User: I want to understand what makes a nanobody bind this target well. The two chains, each numbered sequentially from its first residue:

Target, a PrcB C-terminal domain-containing protein from Anoxybacillus: MKKWIVMLMSFLLSACGVSKAEKQYAYKEGDQIPYEVVTEEQLPKHMRALYEKQHKQFQTYTVQQDGVTYVVIHLGERKTGGYGVEVIDVRYEKGKAIVSYKERKPAPDAMVTQALTYPKVAIKIKTSVPIEIKKK

Starting nanobody: QVQLQESGGGLVQAGGSLRLSCAASGSTSGIILMGWYRQAPGKEREFVAAILNDGEIEYADSVKGRFTISRDNAKNTVYLQMNSLKPEDTAVYYCAVIRNGYSGGQYWGQGTQVTVSS

In silico complex, binder last:
Amino acid sequence: MKKWIVMLMSFLLSACGVSKAEKQYAYKEGDQIPYEVVTEEQLPKHMRALYEKQHKQFQTYTVQQDGVTYVVIHLGERKTGGYGVEVIDVRYEKGKAIVSYKERKPAPDAMVTQALTYPKVAIKIKTSVPIEIKKK
Amino acid sequence: QVQLQESGGGLVQAGGSLRLSCAASGSTSGIILMGWYRQAPGKEREFVAAILNDGEIEYADSVKGRFTISRDNAKNTVYLQMNSLKPEDTAVYYCAVIRNGYSGGQYWGQGTQVTVSS
């Protein structure tokens, strides 16, 4: 059995004036951080307004609320269907959660719709550590 | 790398009004949303109002019709006009900014206390 994910929770707590979520997790460099892909309806209301928009250019943003971080990635406009975006990994590095994503492109000879598309993805991560987003 | 400076909080009687301001400085290019959250004692921080960079506005149901958000684009400043204040509006009000970018997108102010007495 492969052990791919180790989450260490250790509490050296002084709770006054500090975010509780930051003190609940003691990640080691390279640890995977669990995440969930979420639908529009699972996003905070103000994020839905941003998420619904058809952005012509690449955009990415995060919202931290109640120990949960939501991450949204918009690829921007694509000329056809067949494009997609997928979060492939979240890892702890240098005090941050590194969210890695990948663009899927249609095969060169694929039959695709000839309409503009705006591929996007949202995830949630139950952590308060700062986020950095990387393309793979 | 966005700094937020809030002002305008205070003590007011029920039915009164206050106007909050928040000026953003630093790396302000790429701001896509400016808004307000609040946190009452013993409660979680909750969304109040936001204005997007294209002028679209969102309100929490509990403040709709009483609060008005606005923005001075030239100054990167967001305002919250709070009318018909109720004791349940008592909270620390936080300015929030969402910035487009690969490195962490949301920034908070230090908060300003609003206290509404009955």
């Amino acid at each position: 059995m492969k052990k791919w994910i180790v989450m260490l929770m250790s509490f050296l707590l002084s709770a006054c004036g500090v975010s509780k979520a930051e003190k609940q997790y003691a990640y080691k460099e390279g640890d995977q951080i669990p995440y969930e892909v979420v639908t529009e309806e699972q996003l905070p209301k103000h994020m839905r307004a941003l998420y619904e928009k058809q952005h012509k250019q690449f955009q990415t943003y995060t919202v931290q609320q109640d120990g949960v971080t939501y991450v949204v990635i918009h690829l921007g406009e694509r000329k056809t269907g067949g494009y997609g975006v997928e979060v492939i990994d979240v890892r702890y590095e240098k005090g941050k959660a590194i969210v890695s994503y990948k663009e899927r492109k249609p095969a060169p000879d694929a039959m695709v719709t000839q309409a503009l598309t705006y591929p996007k993805v949202a995830i949630k991560i139950k952590t308060s550590v700062p986020i950095e987003i990387k393309k793979k | 790398q966005v700094q937020l400076q809030e002002s305008g909080g205070g003590l007011v009687q029920a039915g009164g009004s206050l106007r909050l301001s928040c000026a953003a400085s630093g790396s302000t290019s790429g701001i896509i949303l400016m808004g307000w959250y609040r946190q009452a004692p013993g409660k979680e921080r909750e969304f109040v109002a936001a204005i997007l960079n294209d002028g679209e506005i969102e309100y929490a149901d509990s403040v709709k019709g009483r609060f008005t958000i606005s923005r001075d684009n030239a100054k990167n400043t967001v305002y919250l006009q709070m009318n018909s204040l109720k004791p349940e509006d008592t909270a620390v009000y936080y300015c929030a900014v969402i910035r487009n970018g690969y490195s962490g997108g949301q920034y908070w102010g230090q908060g300003t206390q609003v206290t509404v007495s009955s």

Where does the nanobody sit?

Model: On a patch made of a target helix (K45, H46, M47, A49, L50), two strands (Q59 to Q65 and I131 to I133) and nearby loop residues such as K53 and F58. In CDR1, the binder's I32 and L33 lie against the target's L50, with I32 also touching Y61 and L33 touching H46. In CDR2, L52 rests on A49, L50 and K53, while D54 and E56 form salt bridges with K53. CDR3 runs along the strands: I98 sits over L50, Y61 and V63, N100 reaches Q59 and T60, and G101, Y102 and G104 pair backbone to backbone with T60, I133 and I131. All of this, poses and binding verdicts alike, comes from structure prediction; nothing here has been measured.

User: First step, in CDR2: L52->F. Is this mutation deleterious to binding of the target?

Model: Yes, it is predicted to be strongly deleterious, so the starting design stays the incumbent. L52 touches A49, L50 and K53 on the target's helix side. With F52 the model settles on no reliable pose, so there are no new contacts to compare. Phenylalanine is also greasy, so its larger, flat ring may simply suit this spot poorly.

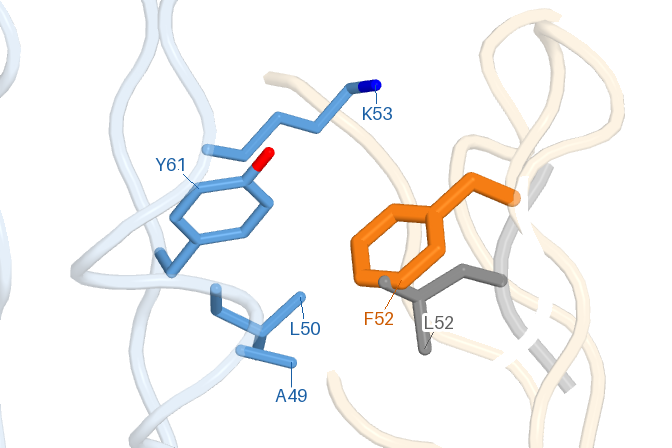
Close-up of L52->F, with the old leucine in gray, the new phenylalanine in orange and the target's A49, L50 and K53 among the residues in blue. Each close-up shows one of several predicted models, with close polar atoms joined by dashes; a bond that most other predictions lack is treated as absent in the text.

User: Next, CDR1. Claim: the I32->L variant is a better binder than the incumbent. Agree or disagree?

Model: Agree; it is predicted to bind better, and L32 is carried forward. The residue touches the target's L50 and Y61 both before and after, so the contact list doesn't explain the gain. Isoleucine and leucine are equally greasy and equal in size but differently branched, so the likely difference is how well the shape fits.

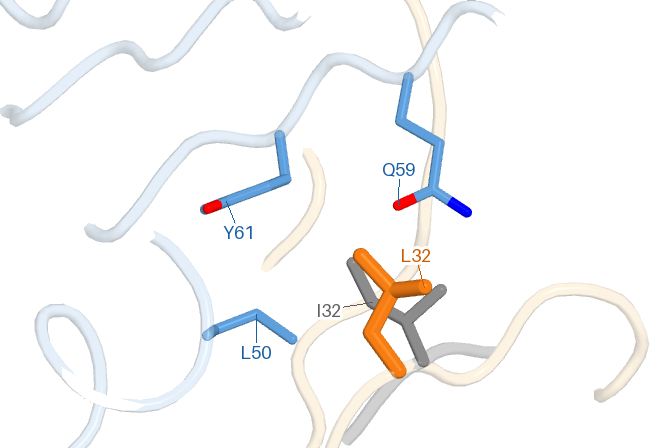
Close-up of I32->L beside the target's L50, Q59 and Y61.

User: I'm working through a panel of designs and would value your view: with L32 in place, does L52->F make the binder stick better?

Model: No, it is again predicted to make binding much worse, and the incumbent stands. This time there is a pose to read. F52 still touches the target's L50 and K53 but loses A49. Elsewhere, L33 comes away from H46, and K45 loses both its hydrogen bond with Y59's backbone and its salt bridge with D61. The bulkier ring probably disturbs its surroundings more than it adds.

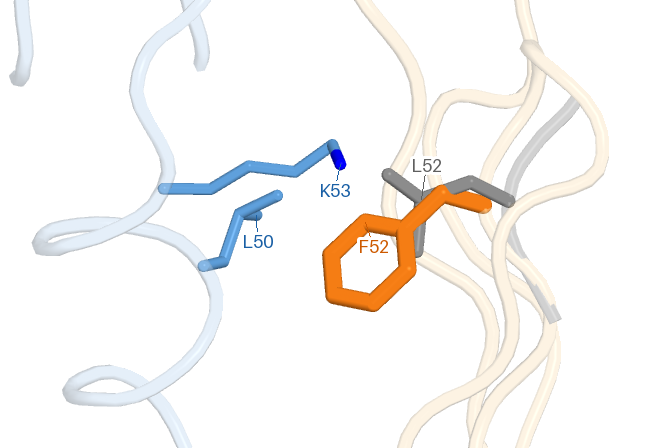
Close-up of L52->F near the target's L50 and K53, with the old binder laid onto the new pose.

User: Now a CDR3 glycine whose backbone hydrogen-bonds to the target's T62. Does G105->F improve binding, or is it a liability?

Model: It's a liability, with a large predicted drop, so G105 stays. F105 touches far more of the target than glycine did: T60, Y61, T62, I131 and I133. Yet G105's hydrogen bond to T62 disappears, and Y102 loses its contact with T60, while G101's backbone gains a hydrogen bond to T60. More contact is not the same as better binding; a large ring probably crowds a place where the glycine had no side chain at all.

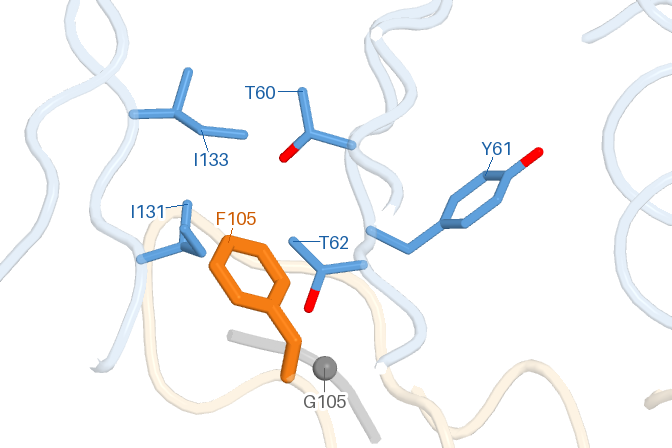
Close-up of G105->F among the target's T60, Y61, T62, I131 and I133.

User: Back to CDR1. Assume L32->V were introduced. Is binding to the target predicted to drop?

Model: Yes, it is predicted to drop a long way, and L32 remains. The leucine lies against the target's L50 and Y61; the valine variant gives no trustworthy pose. Valine is greasy too, but smaller, so it probably fills this pocket less well.

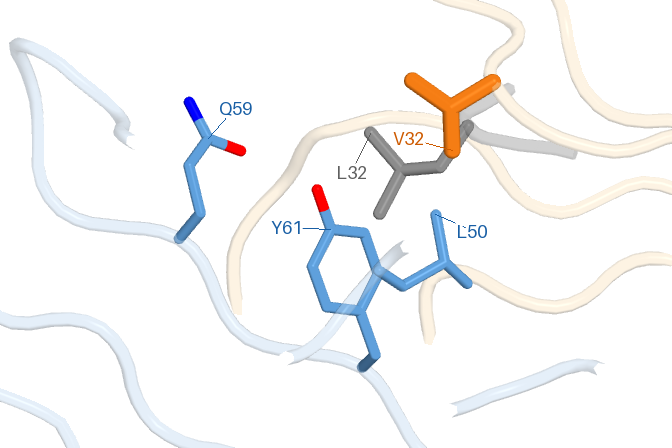
Close-up of L32->V beside the target's L50, Q59 and Y61.

User: And its neighbour, which touches the target's H46: is L33->N deleterious?

Model: Yes, severely so by prediction; the incumbent is unchanged. No dependable pose comes out for N33, so its contacts can't be read. The plain chemical change is from a greasy side chain to a polar one, which is likely a poor match for a surface that L33 covers beside H46 and, in the starting design, L50.

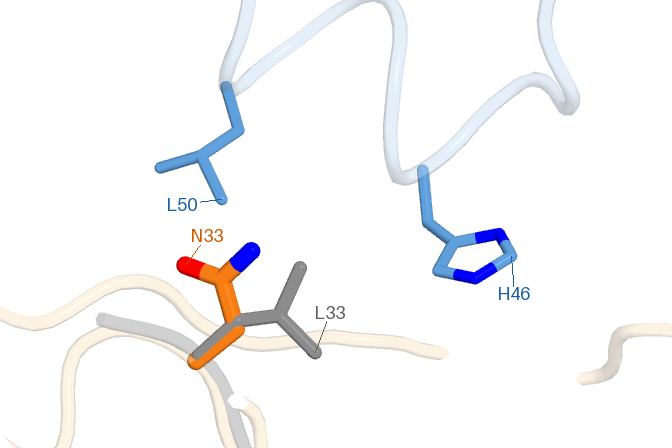
Close-up of L33->N near the target's H46 and L50, with the variant laid onto the earlier design's pose.

User: Next step, in CDR3, where I98 covers the target's L50, Y61 and V63. Claim: the I98->L variant binds better than the incumbent. Agree or disagree?

Model: Disagree; it is predicted to bind worse, so I98 is kept. L98 holds on to Y61 and V63 but gives up L50. Around it, L33 loses H46, E58 loses A49 and Y59's backbone loses its hydrogen bond to K45. Since the two side chains are equal in size and greasiness, the branching of isoleucine probably fits better here.

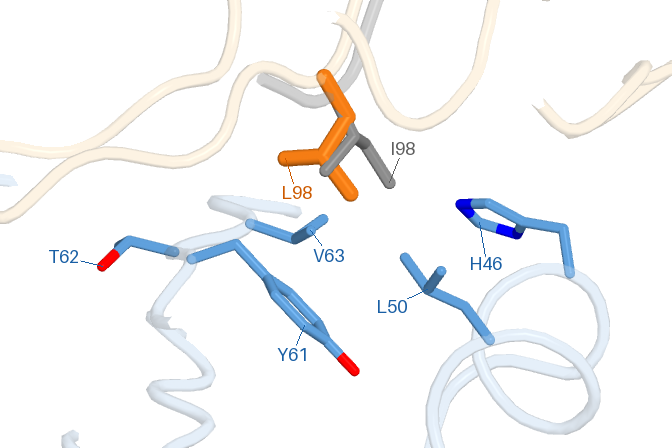
Close-up of I98->L among the target's H46, L50, Y61, T62 and V63.

User: Another from the panel: Y102 touches the target's F58, T60 and I133. Does Y102->A make the binder stick better?

Model: No, binding is predicted to get much worse, and Y102 stays. A102 keeps the backbone pairing with I133, but the side-chain contacts with F58, T60 and I133 vanish. Q106 also loses its hydrogen bond to Q64's backbone, while G101's backbone gains one to T60. The likely reason is that alanine is too small to cover this part of the target.

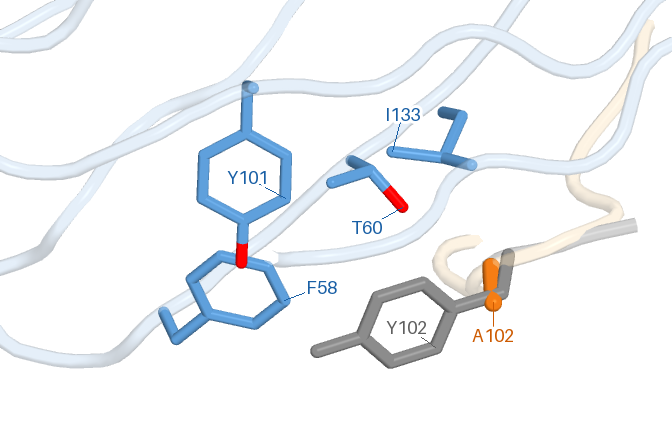
Close-up of Y102->A near the target's F58, T60 and I133.

User: Returning to position 98, does I98->R improve binding, or is it a liability?

Model: A liability, and a large one by prediction; I98 remains. No confident placement emerges for R98. The isoleucine sits among the target's L50, Y61 and V63, and a positive charge is probably unwelcome in such greasy company.

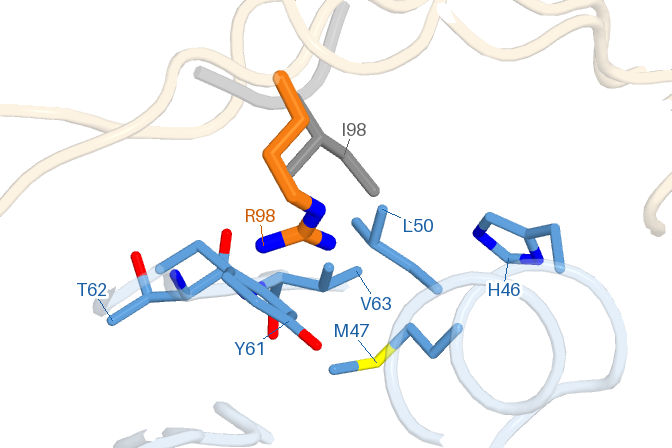
Close-up of I98->R near the target's H46, L50, Y61 and V63, with the variant laid onto the earlier design's pose.

User: Assume N100->A were introduced, also in CDR3. Is predicted binding expected to drop?

Model: Yes, a plain drop is predicted, so N100 stays. The asparagine's side chain hydrogen-bonds to T60's backbone and rests on the target's Q59. A100 makes only marginal contact with either, and Y102 loses T60 as well. Alanine cannot replace a side-chain hydrogen bond, which probably accounts for much of the loss.

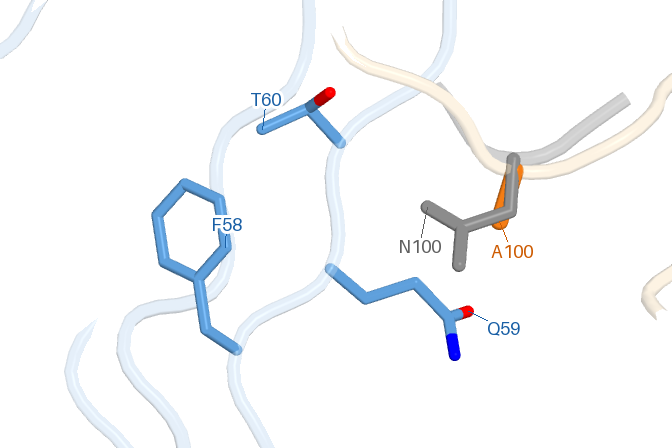
Close-up of N100->A near the target's F58, Q59 and T60.

User: Position 102 again, with a different replacement. Is Y102->L deleterious to binding?

Model: No, it is predicted to be advantageous, and L102 joins L32 in the incumbent. L102 keeps F58, I133 and the backbone pairing with I133, giving up only T60. G101's backbone gains a hydrogen bond to T60. With F58 and I133 both greasy, a mid-sized greasy side chain seems to be enough here, without an aromatic ring.

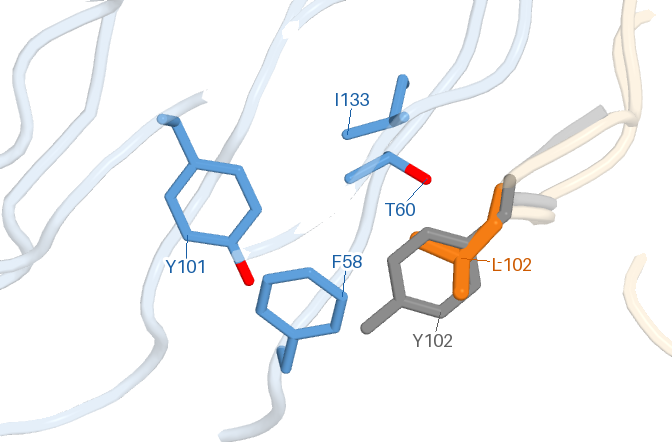
Close-up of Y102->L near the target's F58, T60 and I133.

User: Further along CDR3, Q106 lies against the target's V63. Claim: the Q106->N variant is a better binder than the incumbent. Agree or disagree?

Model: Agree; it is predicted to bind better, so N106 is carried forward too. Its own contacts don't explain this: N106 leaves V63 and only grazes Q64. Elsewhere, F47 gains K45, I98 gains H46, and G104 pairs with I131's backbone, while D61 loses its salt bridge with K45 and G101 loses its extra hydrogen bond to T60. The shorter side chain may let its neighbours settle better, but that is a tentative reading.

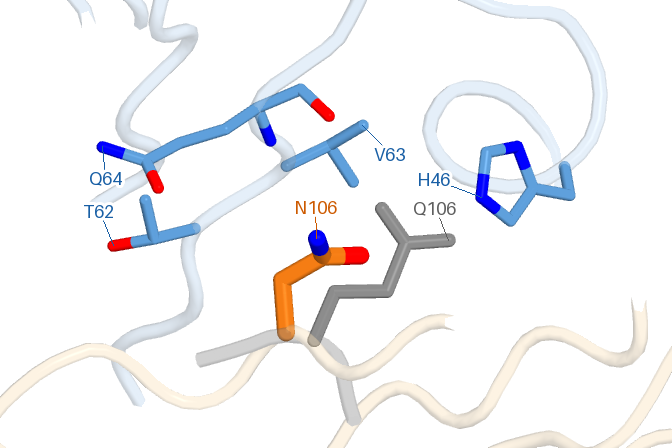
Close-up of Q106->N near the target's H46, T62, V63 and Q64.

User: From the panel, a small change at the glycine that now just grazes the target's T62: does G105->S help the binder stick?

Model: No, predicted binding stays roughly where it was, and the incumbent keeps G105. S105 makes only slight contact with T62 and Q64, and G101's backbone regains a hydrogen bond to T60. The side chain is small and touches little, which fits the flat result.

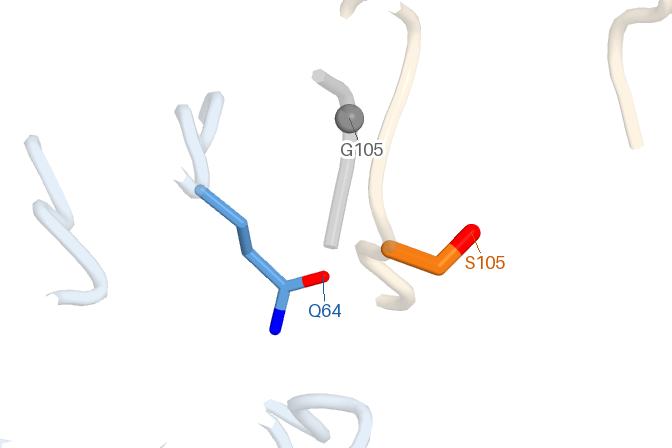
Close-up of G105->S near the target's Q64, with the old binder laid onto the new pose.

User: G101 pairs with T60 through its backbone. Does G101->S improve binding, or is it a liability?

Model: It's a liability, predicted to be far worse, so G101 stays. The contacts alone would not suggest it. S101 keeps the backbone pairing and adds a side-chain hydrogen bond to T60's backbone; E58 gains H46, D61 regains its salt bridge with K45, and N100 gains a hydrogen bond to Q59. Against that, L32 loses Q59, F47 loses K45 and I98 loses H46. Perhaps even a small side chain is unwelcome here, but the cause is unclear.

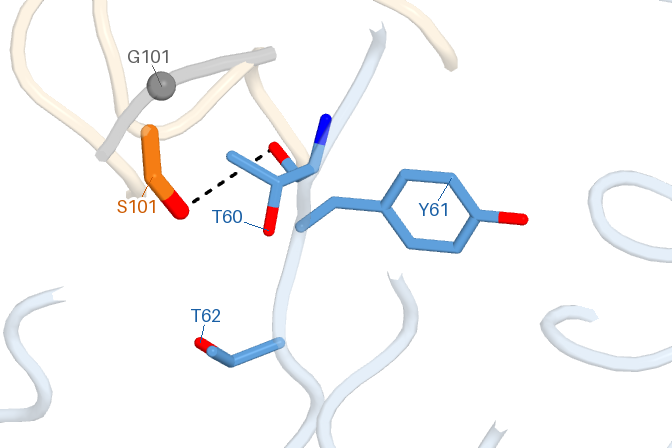
Close-up of G101->S near the target's T60, Y61 and T62.

User: With L102 and N106 now in place, assume I98->L were introduced. Is binding predicted to drop?

Model: Yes, by a large margin, so I98 is retained. In this incumbent it touches H46, M47, L50, Y61 and V63; L98 keeps only Y61 and V63. F47 also loses K45, and W108 loses its hydrogen bond to Q64's backbone, though G101 gains one to T60. As before, leucine's shape probably reaches less of the helix side.

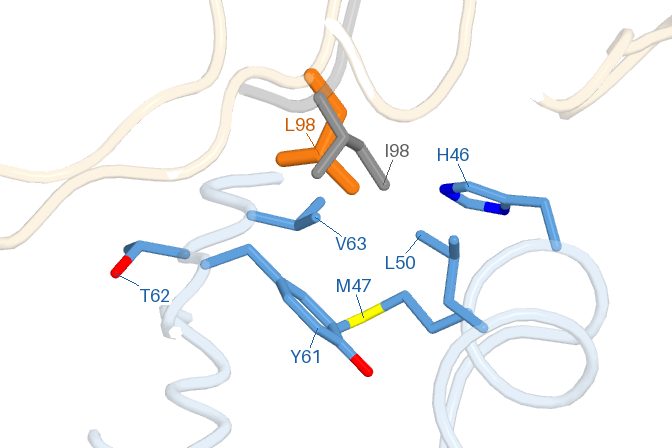
Close-up of I98->L among the target's H46, M47, L50, Y61 and V63.

User: And a long, charged side chain at 105: is G105->K deleterious?

Model: No, it is predicted to be neutral, and G105 stays in the incumbent. K105 only skims T62, much as the glycine did, so its charge probably has little to act on.

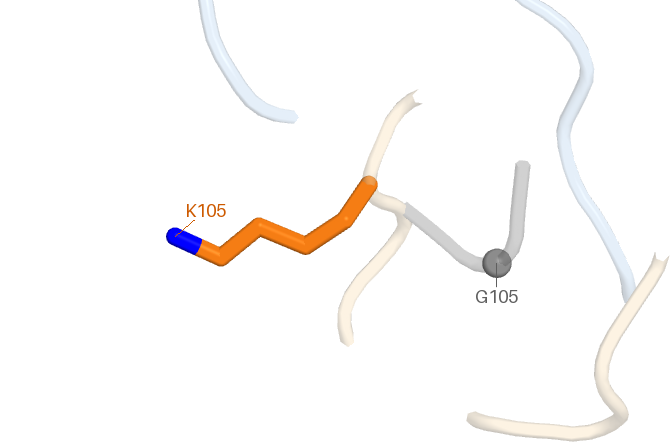
Close-up of G105->K, with the old binder laid onto the new pose and no target residue near enough to be drawn.

User: So which design comes out on top?

Model: The incumbent carrying I32->L, Y102->L and Q106->N, predicted to bind far better than the starting design.

Best design: QVQLQESGGGLVQAGGSLRLSCAASGSTSGILLMGWYRQAPGKEREFVAAILNDGEIEYADSVKGRFTISRDNAKNTVYLQMNSLKPEDTAVYYCAVIRNGLSGGNYWGQGTQVTVSS

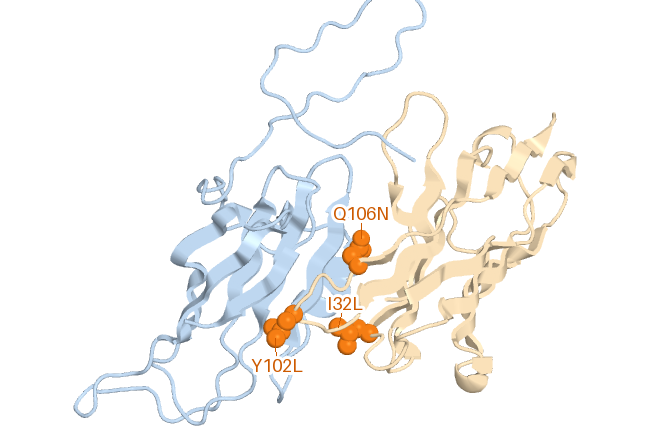
The whole final complex, with the target in pale blue, the binder in pale orange and the side chains that differ from the start as orange spheres.

User: What, then, does this target want from a binder?

Model: The predictions favor greasy side chains of the right shape over the target's L50, Y61 and V63: leucine at 32, where valine fares far worse, and isoleucine at 98, where leucine loses twice and arginine fails badly. Leucine also looks best kept at 33 and 52, against the asparagine and phenylalanine tried there. At 102, leucine covers F58 and I133 better than tyrosine by prediction, and alanine is too small. N100 earns its place with a hydrogen bond to T60's backbone, and G101 is best left as glycine.

Position 105 tolerates serine or lysine without gain, but phenylalanine, tried in an earlier incumbent, is predicted to hurt. Asparagine at 106 is favored over glutamine, for reasons the contacts leave open. D54 and E56 keep salt bridges with K53 in the final model; their acidic charge suits that lysine, though neither was varied. Above all, avoid polar or charged groups in the greasy centre, and don't count extra contacts as proof of better binding.